# Fitting a minibinder to a PIN domain protein

The site on this PIN domain protein from Methanomicrobiales posed a mixed chemical problem: aromatic rings lay among arginines and carboxylates, so a binder had to cover greasy surface while accommodating both kinds of charge. All structures and binding effects here were computed, and none was measured.

Target sequence: MSGGINVYLIDTNIFLEYILKRQHVREVRDFFYRVDPALLHMTDFSLHTLGVIYLREQKAGDFLTFINEDILASGIRILSLDPDNFAKIAEVSTRFHLDFDDAYQYTIADLNNLTIVSYDRDFDRTEKGRREPQDLLT

Starting minibinder, 75 residues: GAQALIDKFVKELRPIDNPLVFAKQAAEYERQLKAYAKANGLSQEEVAARFEARASELIPEGQAEFEKANGLANQ

Predicted complex (target, then binder):
Amino acid sequence: MSGGINVYLIDTNIFLEYILKRQHVREVRDFFYRVDPALLHMTDFSLHTLGVIYLREQKAGDFLTFINEDILASGIRILSLDPDNFAKIAEVSTRFHLDFDDAYQYTIADLNNLTIVSYDRDFDRTEKGRREPQDLLT
Amino acid sequence: GAQALIDKFVKELRPIDNPLVFAKQAAEYERQLKAYAKANGLSQEEVAARFEARASELIPEGQAEFEKANGLANQ
């Protein structure tokens, strides 16, 4: 329990570090061990992207394991953008010089007041900025 | 007592290898411990902190740091 509860949007690259055991896998695992998954969100875009990557790598079984054991079992909430808000993507992209994918993630984070957790430095150009898992462990 | 309940919950967390599932269960146990503390006139913050310290020892990165700090890693 804490007096100030942060809620997070976990960007695709965080899951990639975790799944592919990349350079930052230990800090991502440590972050996931320590944060109540009820405070974690991801987008349908991130889930779709992970699905594309898993199938391209001939790891469909691993994708099903990820869905069942990491997503469904944990309670991480999956968010999508209502079509009525798609115009905001263009506004965000123009304002902060983000590509469509990053602008989509940002738009969802902004509409839902989520802290963006990402290794993508492009979010440093935005008003919300970003945090890395290491920053949230201290 | 509070310590007995903490010991029970820590024992139940120990076999959970998935970080997200571990964190979900640890959060639920913390909520239960705070409720217990409130019902028994104990500090919710102190009881939660004791549990969090014990649960952190189960995390692989935390276990290595604990062993290093206590000289066990030199064995």

Each design was made from, and compared with, the best so far, called the incumbent.

## A23I and E61S

Binder Ala23 lay against target Tyr33 and Pro37; Glu61 had no steady partner. The design was a far poorer predicted binder, with no reliable pose. Branched isoleucine may have crowded this backbone-lined spot.

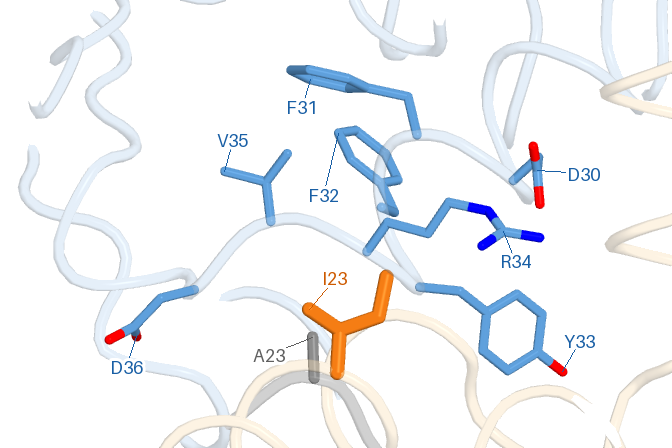
A23I overlaid on the earlier pose near target Phe32, Tyr33 and Val35 (old side chain gray, new orange, target blue). Each close-up shows one of several predicted models, with close polar atoms joined by dashes; a bond that most other predictions lack is treated as absent in the text.

## L20I and A23G

Binder Leu20 touched target Phe32, Asp70 and Ile76, and Ala23 touched Tyr33 and Pro37. This pair was far inferior by the score and could not be placed confidently. Both swaps may have weakened the second helix, since glycine and beta-branched residues are less helix-friendly.

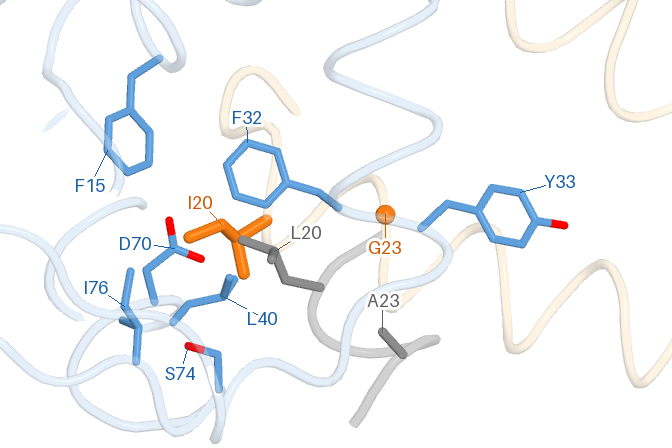
L20I and A23G near target Phe32, Tyr33 and Ile76.

## A23S and Q63N

Binder Ala23, beside target Tyr33 and Pro37, changed with Gln63, which lacked steady contacts. A better predicted binder resulted and became the incumbent. Ser23 kept Tyr33 and hydrogen-bonded to the target backbone at Phe32 and Val35, suggesting that a small hydroxyl suited the spot. Asn63 found no steady partner, while binder Phe66 gained target Val25.

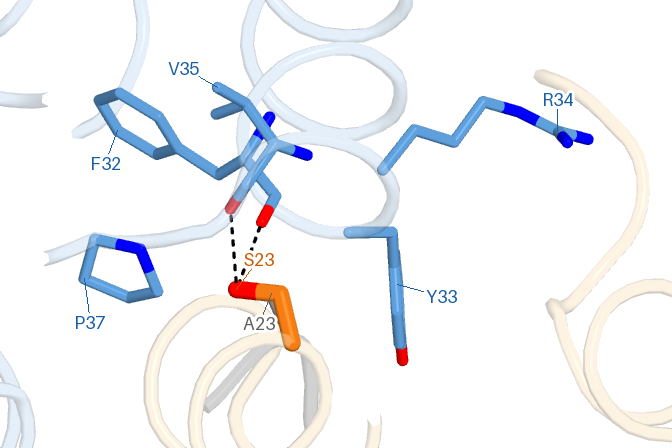
A23S near target Phe32, Tyr33 and Val35.

## N18Q, R31P and N70S

Binder Asn18 hydrogen-bonded to target Asp70, Arg31 paired with target Asp36, and Asn70 touched target Lys21. The design was far inferior by the score, its placement uncertain. Proline removed a charge and probably strained the helix, though any swap could have contributed.

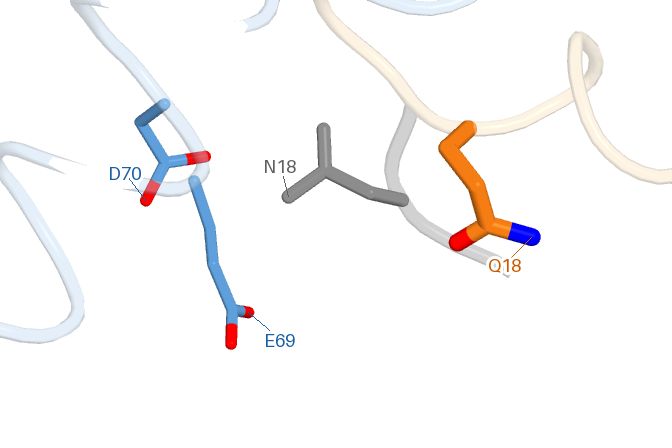
N18Q overlaid on the earlier pose near target Glu69 and Asp70.

## P19F, K24M and R31N

Binder Pro19 nestled against target Tyr18, Phe32 and Tyr33. Lys24 touched target Pro37 and Ser74 and bonded to Ala73's backbone; Arg31 paired with target Asp36. A far poorer predicted binder emerged, lacking a dependable pose. Added bulk and two lost positive charges were plausible causes.

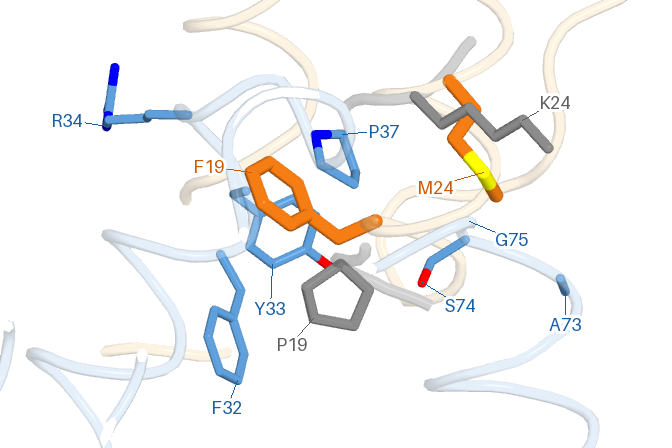
P19F and K24M overlaid on the earlier pose near target Tyr33, Pro37 and Ala73.

## D17E, F22M and F66D

Binder Asp17 made a backbone hydrogen bond with target Tyr33, Phe22 leaned on that tyrosine, and Phe66 on target Val25. By the score this design was far inferior, and no convincing complex formed. Losing two rings probably cost hydrophobic packing.

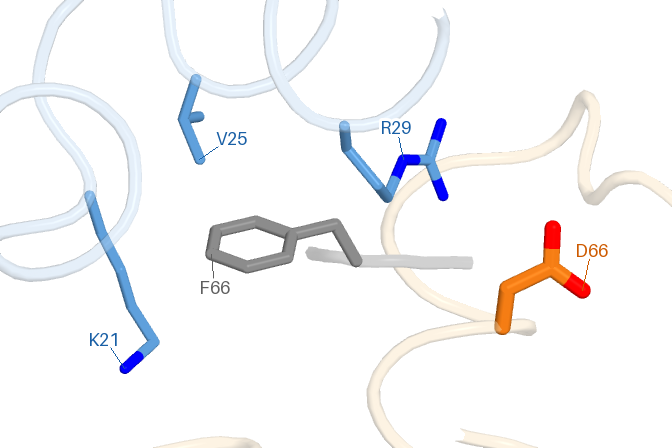
F66D overlaid on the earlier pose near target Lys21, Val25 and Arg29.

## K11P and K34L

Neither binder lysine touched the target steadily. The design was a poorer predicted binder. The replacements also stayed clear, although binder Ile16 gained a backbone bond with target Tyr33. Contacts did not explain the decline; proline may have disturbed the first helix.

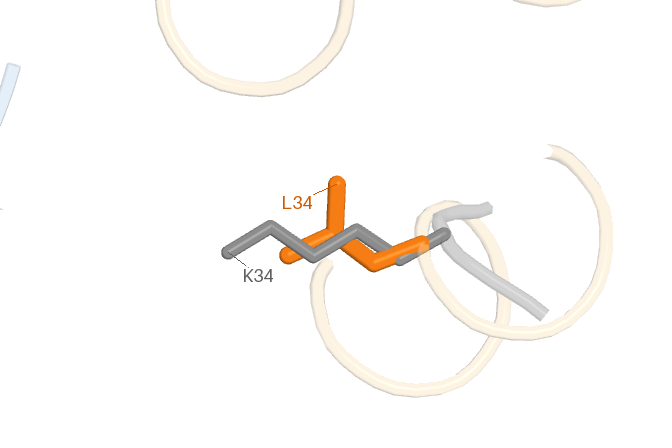
K34L, with no target residue close enough to draw.

## E61N and E65Q

Binder Glu61 grazed target Arg29; Glu65 had no steady partner. The pair proved inferior by the score. The pose shifted, with Asn61 only brushing target Arg26 and Arg29 and Gln65 still free. Removing negative charge may have weakened attraction to these arginines.

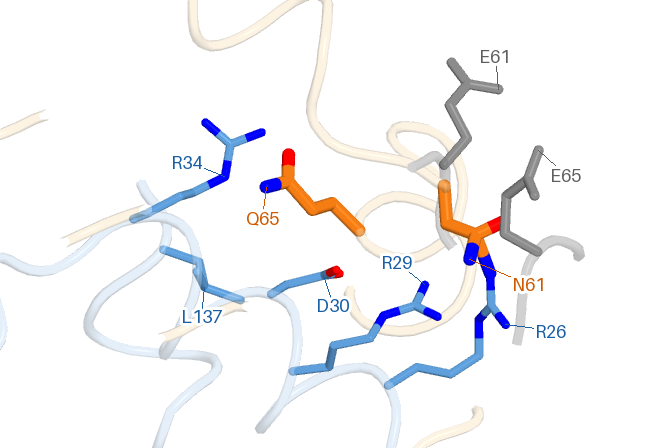
E61N and E65Q near target Arg26, Arg29 and Arg34.

## A4P and P60E

Binder Ala4 lacked steady contacts, while Pro60 rested on target Tyr33. This far better predicted binder became the incumbent. Glu60 formed salt bridges with target Arg26 and Arg34, which probably outweighed repulsion from nearby Asp30. Pro4 remained outside the interface. Binder Asn63 gained hydrogen bonds to target Arg29 and Asp30, while Asp17 lost its backbone bond.

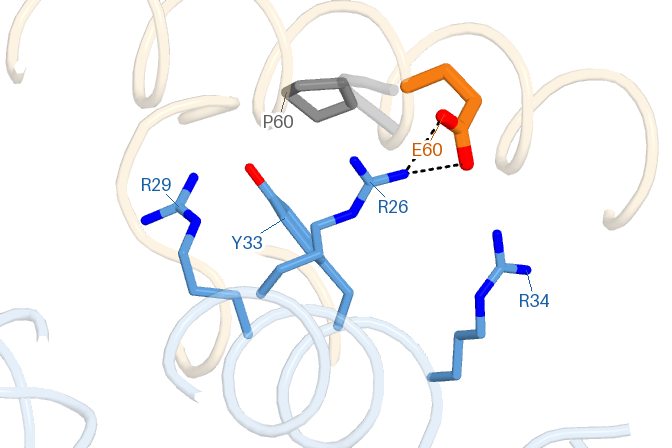
P60E near target Arg26, Tyr33 and Arg34.

## P15K, E45K and N63L

Binder Pro15 and Glu45 had no steady contacts; Asn63 touched target Arg26 and bonded to Arg29 and Asp30. Superior by the score, this design took over as incumbent. Leu63 packed against those three and Tyr33, plausibly because arginine's hydrocarbon stem offers nonpolar surface. Binder Asp17 regained its bond and Glu67 reached target Arg26. Neither lysine engaged the target, though indirect effects remained possible.

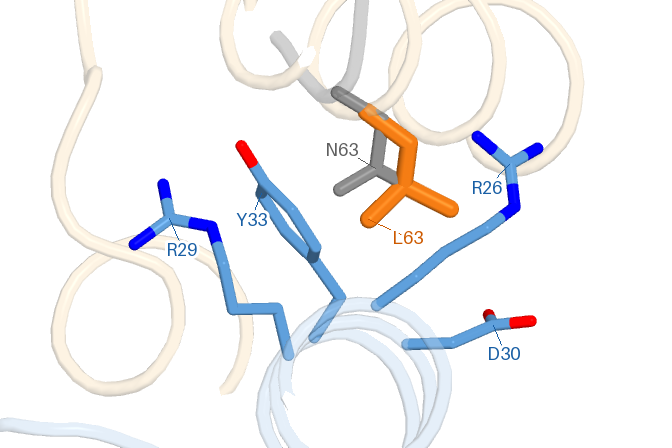
N63L among target Arg26, Arg29, Asp30 and Tyr33.

## S23I, A27F and F66M

Binder Ser23 bonded to the target backbone, Ala27 touched target Asp36, and Phe66 covered target Lys21, Val25 and Arg29. The result was a far poorer predicted binder. Ile23 touched target Tyr33 and Pro37 without serine's bonds, Phe27 met Asp36, and Met66 traded Lys21 for Arg26. Binder Arg31 lost its salt bridge, and Asp17 and Asn18 changed partners, suggesting that bulk had displaced polar contacts.

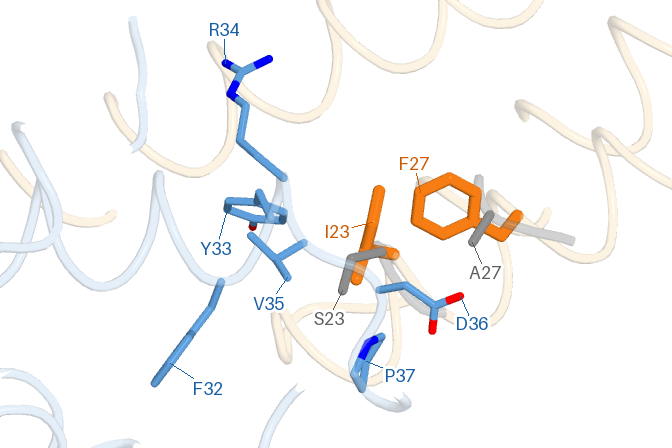
S23I and A27F near target Tyr33, Asp36 and Pro37.

## K11E and E60P

Binder Lys11 had no steady partner; Glu60 bridged target Arg26 and Arg34. The design was far inferior by the score. Glu11 stayed free, while Pro60 touched target Tyr33 and made a backbone bond with Arg29. Binder Asn18 lost its bond to target Glu69. This reversal at position 60 supported a role for the salt bridges.

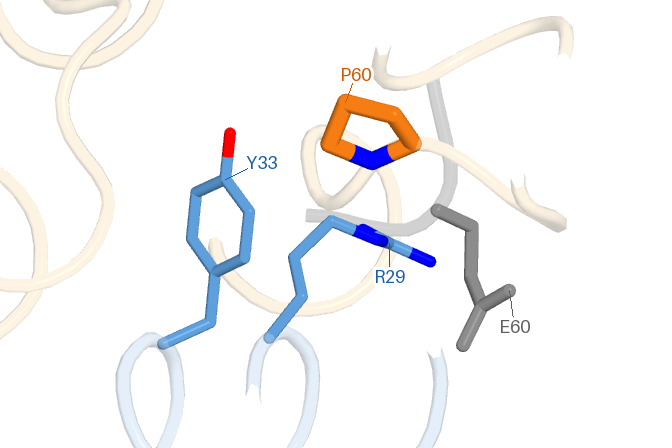
E60P near target Arg29 and Tyr33, with the old binder overlaid on the new pose.

## N18L and A27V

Binder Asn18 bonded to target Asp70 and Glu69's backbone; Ala27 touched target Asp36. This was a far poorer predicted binder, with no trustworthy pose. Leucine could not supply the amide's hydrogen bonds, a likely contributor.

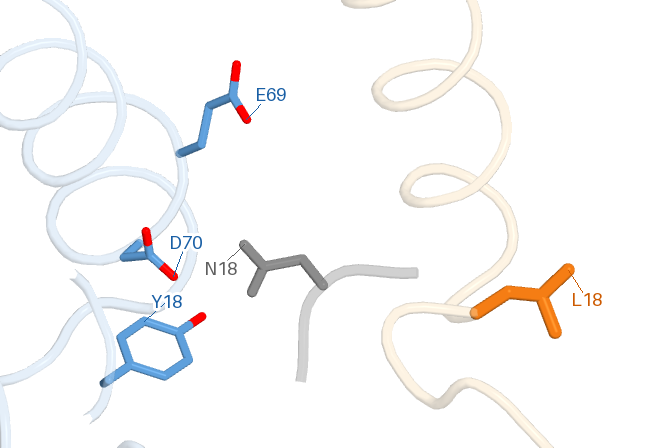
N18L overlaid on the earlier pose near target Tyr18, Glu69 and Asp70.

## F22L and F66I

Binder Phe22 contacted target Tyr33, and Phe66 covered target Lys21, Val25 and Arg29. Far inferior by the score, the design had no well-defined placement. Both replacements were hydrophobic, hinting that ring size or shape mattered at one or both positions.

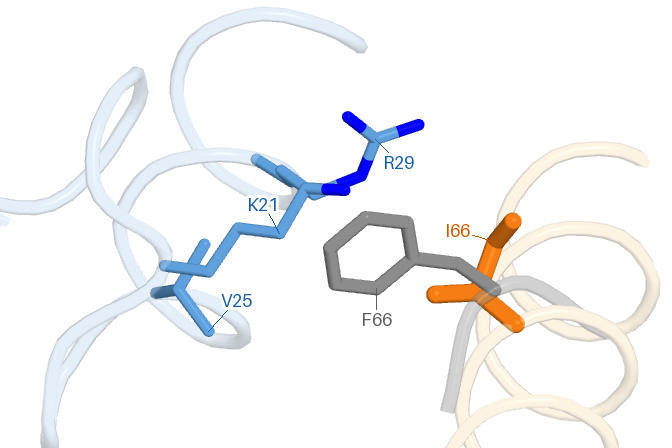
F66I overlaid on the earlier pose near target Lys21, Val25 and Arg29.

## L20P and S23G

Binder Leu20 touched target Phe32, Asp70 and Ile76; Ser23 bonded to the target backbone. The design was a far poorer predicted binder, without a credible pose. These swaps removed leucine's reach and serine's hydroxyl, and may have destabilized the helix.

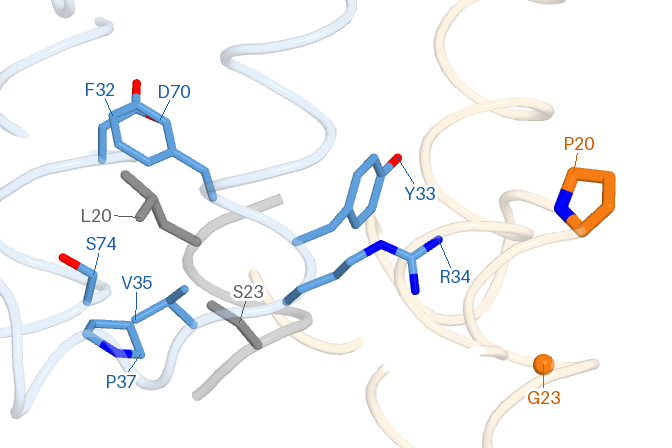
L20P and S23G overlaid on the earlier pose near target Phe32, Val35 and Asp70.

## V21N, F22M and L63Y

Binder Val21 skimmed target Glu69 and Ala73, Phe22 touched target Tyr33, and Leu63 met target Arg26, Arg29, Asp30 and Tyr33. The combination was far inferior by the score and was not docked reliably. Losing Phe22's ring or crowding position 63 could have been responsible.

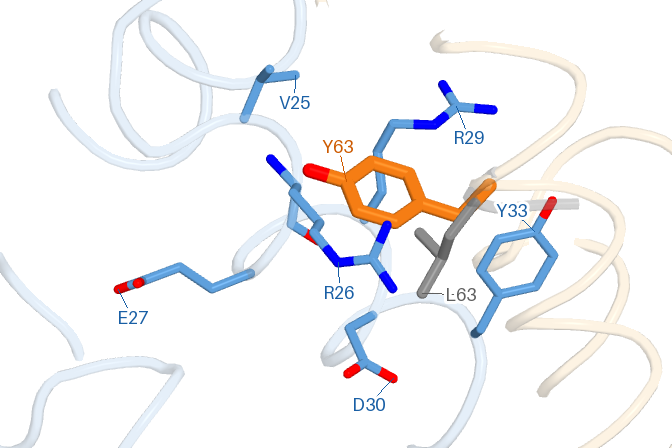
L63Y overlaid on the earlier pose near target Arg26, Arg29 and Tyr33.

## L20Y, S23I and A27N

Binder Leu20 met target Phe32, Asp70 and Ile76, Ser23 bonded to the target backbone, and Ala27 touched target Asp36. A poorer predicted binder resulted. Tyr20 bonded to target Asp70 and reached Pro37 and Ser74 but left Ile76. Ile23 packed broadly, and Asn27 only grazed Asp36. The gains apparently did not repay losing serine's bonds, binder Asn18's bond to Asp70 and Arg31's salt bridge.

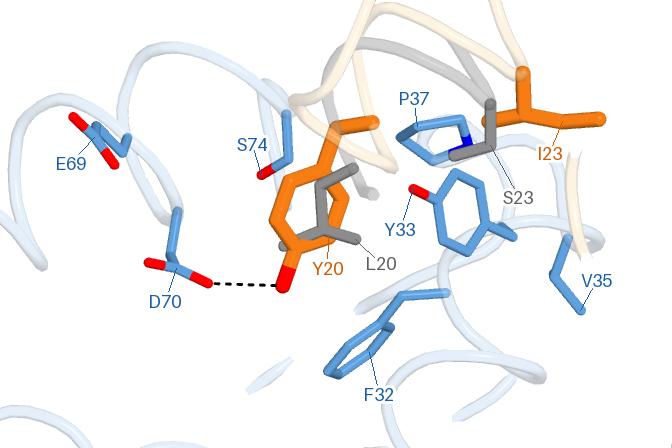
L20Y and S23I near target Phe32, Tyr33 and Asp70.

## L20F and S23P

Binder Leu20 lay against target Phe32, Asp70 and Ile76, while Ser23 held the target backbone. This pair came out far inferior by the score. Phe20 added target Phe15 and Tyr18, but Pro23 packed without hydrogen bonds, and binder Lys24 and Ala27 lost contacts. Extra packing at one spot seemingly came at the expense of the helix's overall fit.

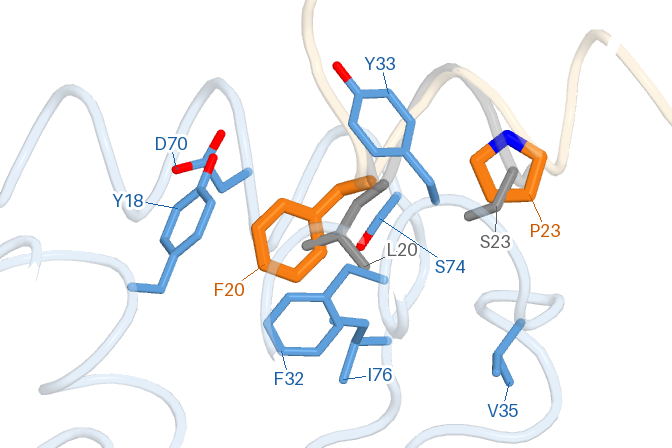
L20F and S23P near target Tyr18, Phe32 and Val35.

## E60Q and E67N

Binder Glu60 formed salt bridges with target Arg26 and Arg34, and Glu67 with Arg26. The design was a poorer predicted binder. Both amides made only glancing contact, and binder Asp17 lost its backbone bond. Because glutamine nearly matches glutamate in shape, charge was the likely missing ingredient.

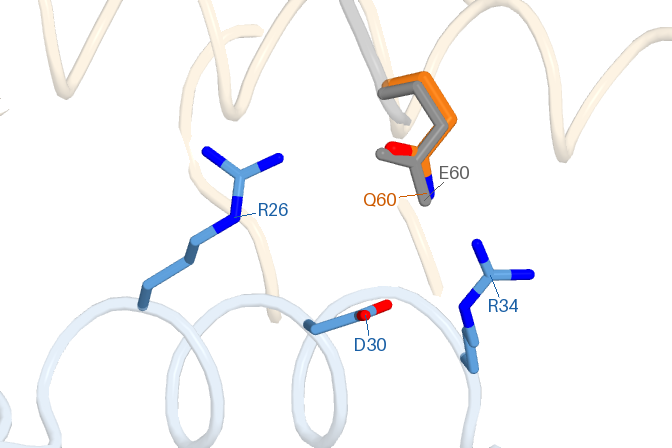
E60Q near target Arg26, Asp30 and Arg34.

## What this target wants from a binder

The best design carried A4P, P15K, A23S, E45K, P60E and Q63L (by way of asparagine). It was a far better predicted binder than the start, with a confidently modelled interface.

Final sequence: GAQPLIDKFVKELRKIDNPLVFSKQAAEYERQLKAYAKANGLSQKEVAARFEARASELIEEGLAEFEKANGLANQ

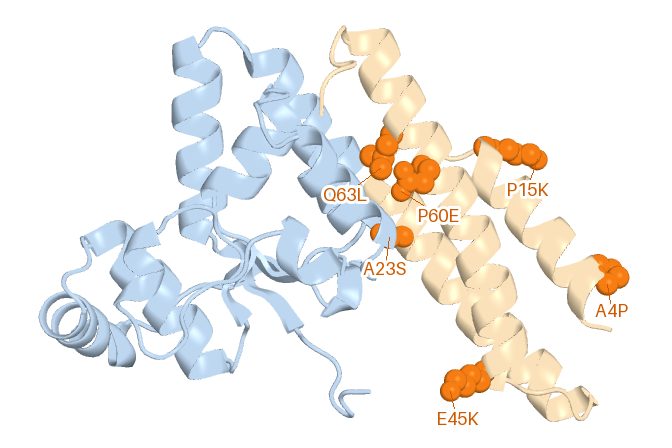
The final complex, target pale blue and binder pale orange, with side chains changed from the start as orange spheres.

The predictions favored a nonpolar core of binder Pro19, Leu20, Phe22 and Ile59 around target Phe32 and Tyr33, extended by Leu63 and Phe66 across the neighboring arginine stems and Val25. At binder position 23 they favored a small hydroxyl able to reach the target backbone.

They also favored matched polar partners: binder Glu60 and Glu67 facing the target's arginines, Arg31 facing target Asp36, Asn18 beside target Asp70, and Lys24 reaching target Ala73's backbone.

Since swaps always came in groups, individual assignments remained inferences. The predictions argued against enlarging binder positions 20, 23 and 27, removing the rings at 22 and 66, neutralizing the interface glutamates, or adding proline or glycine to the second helix.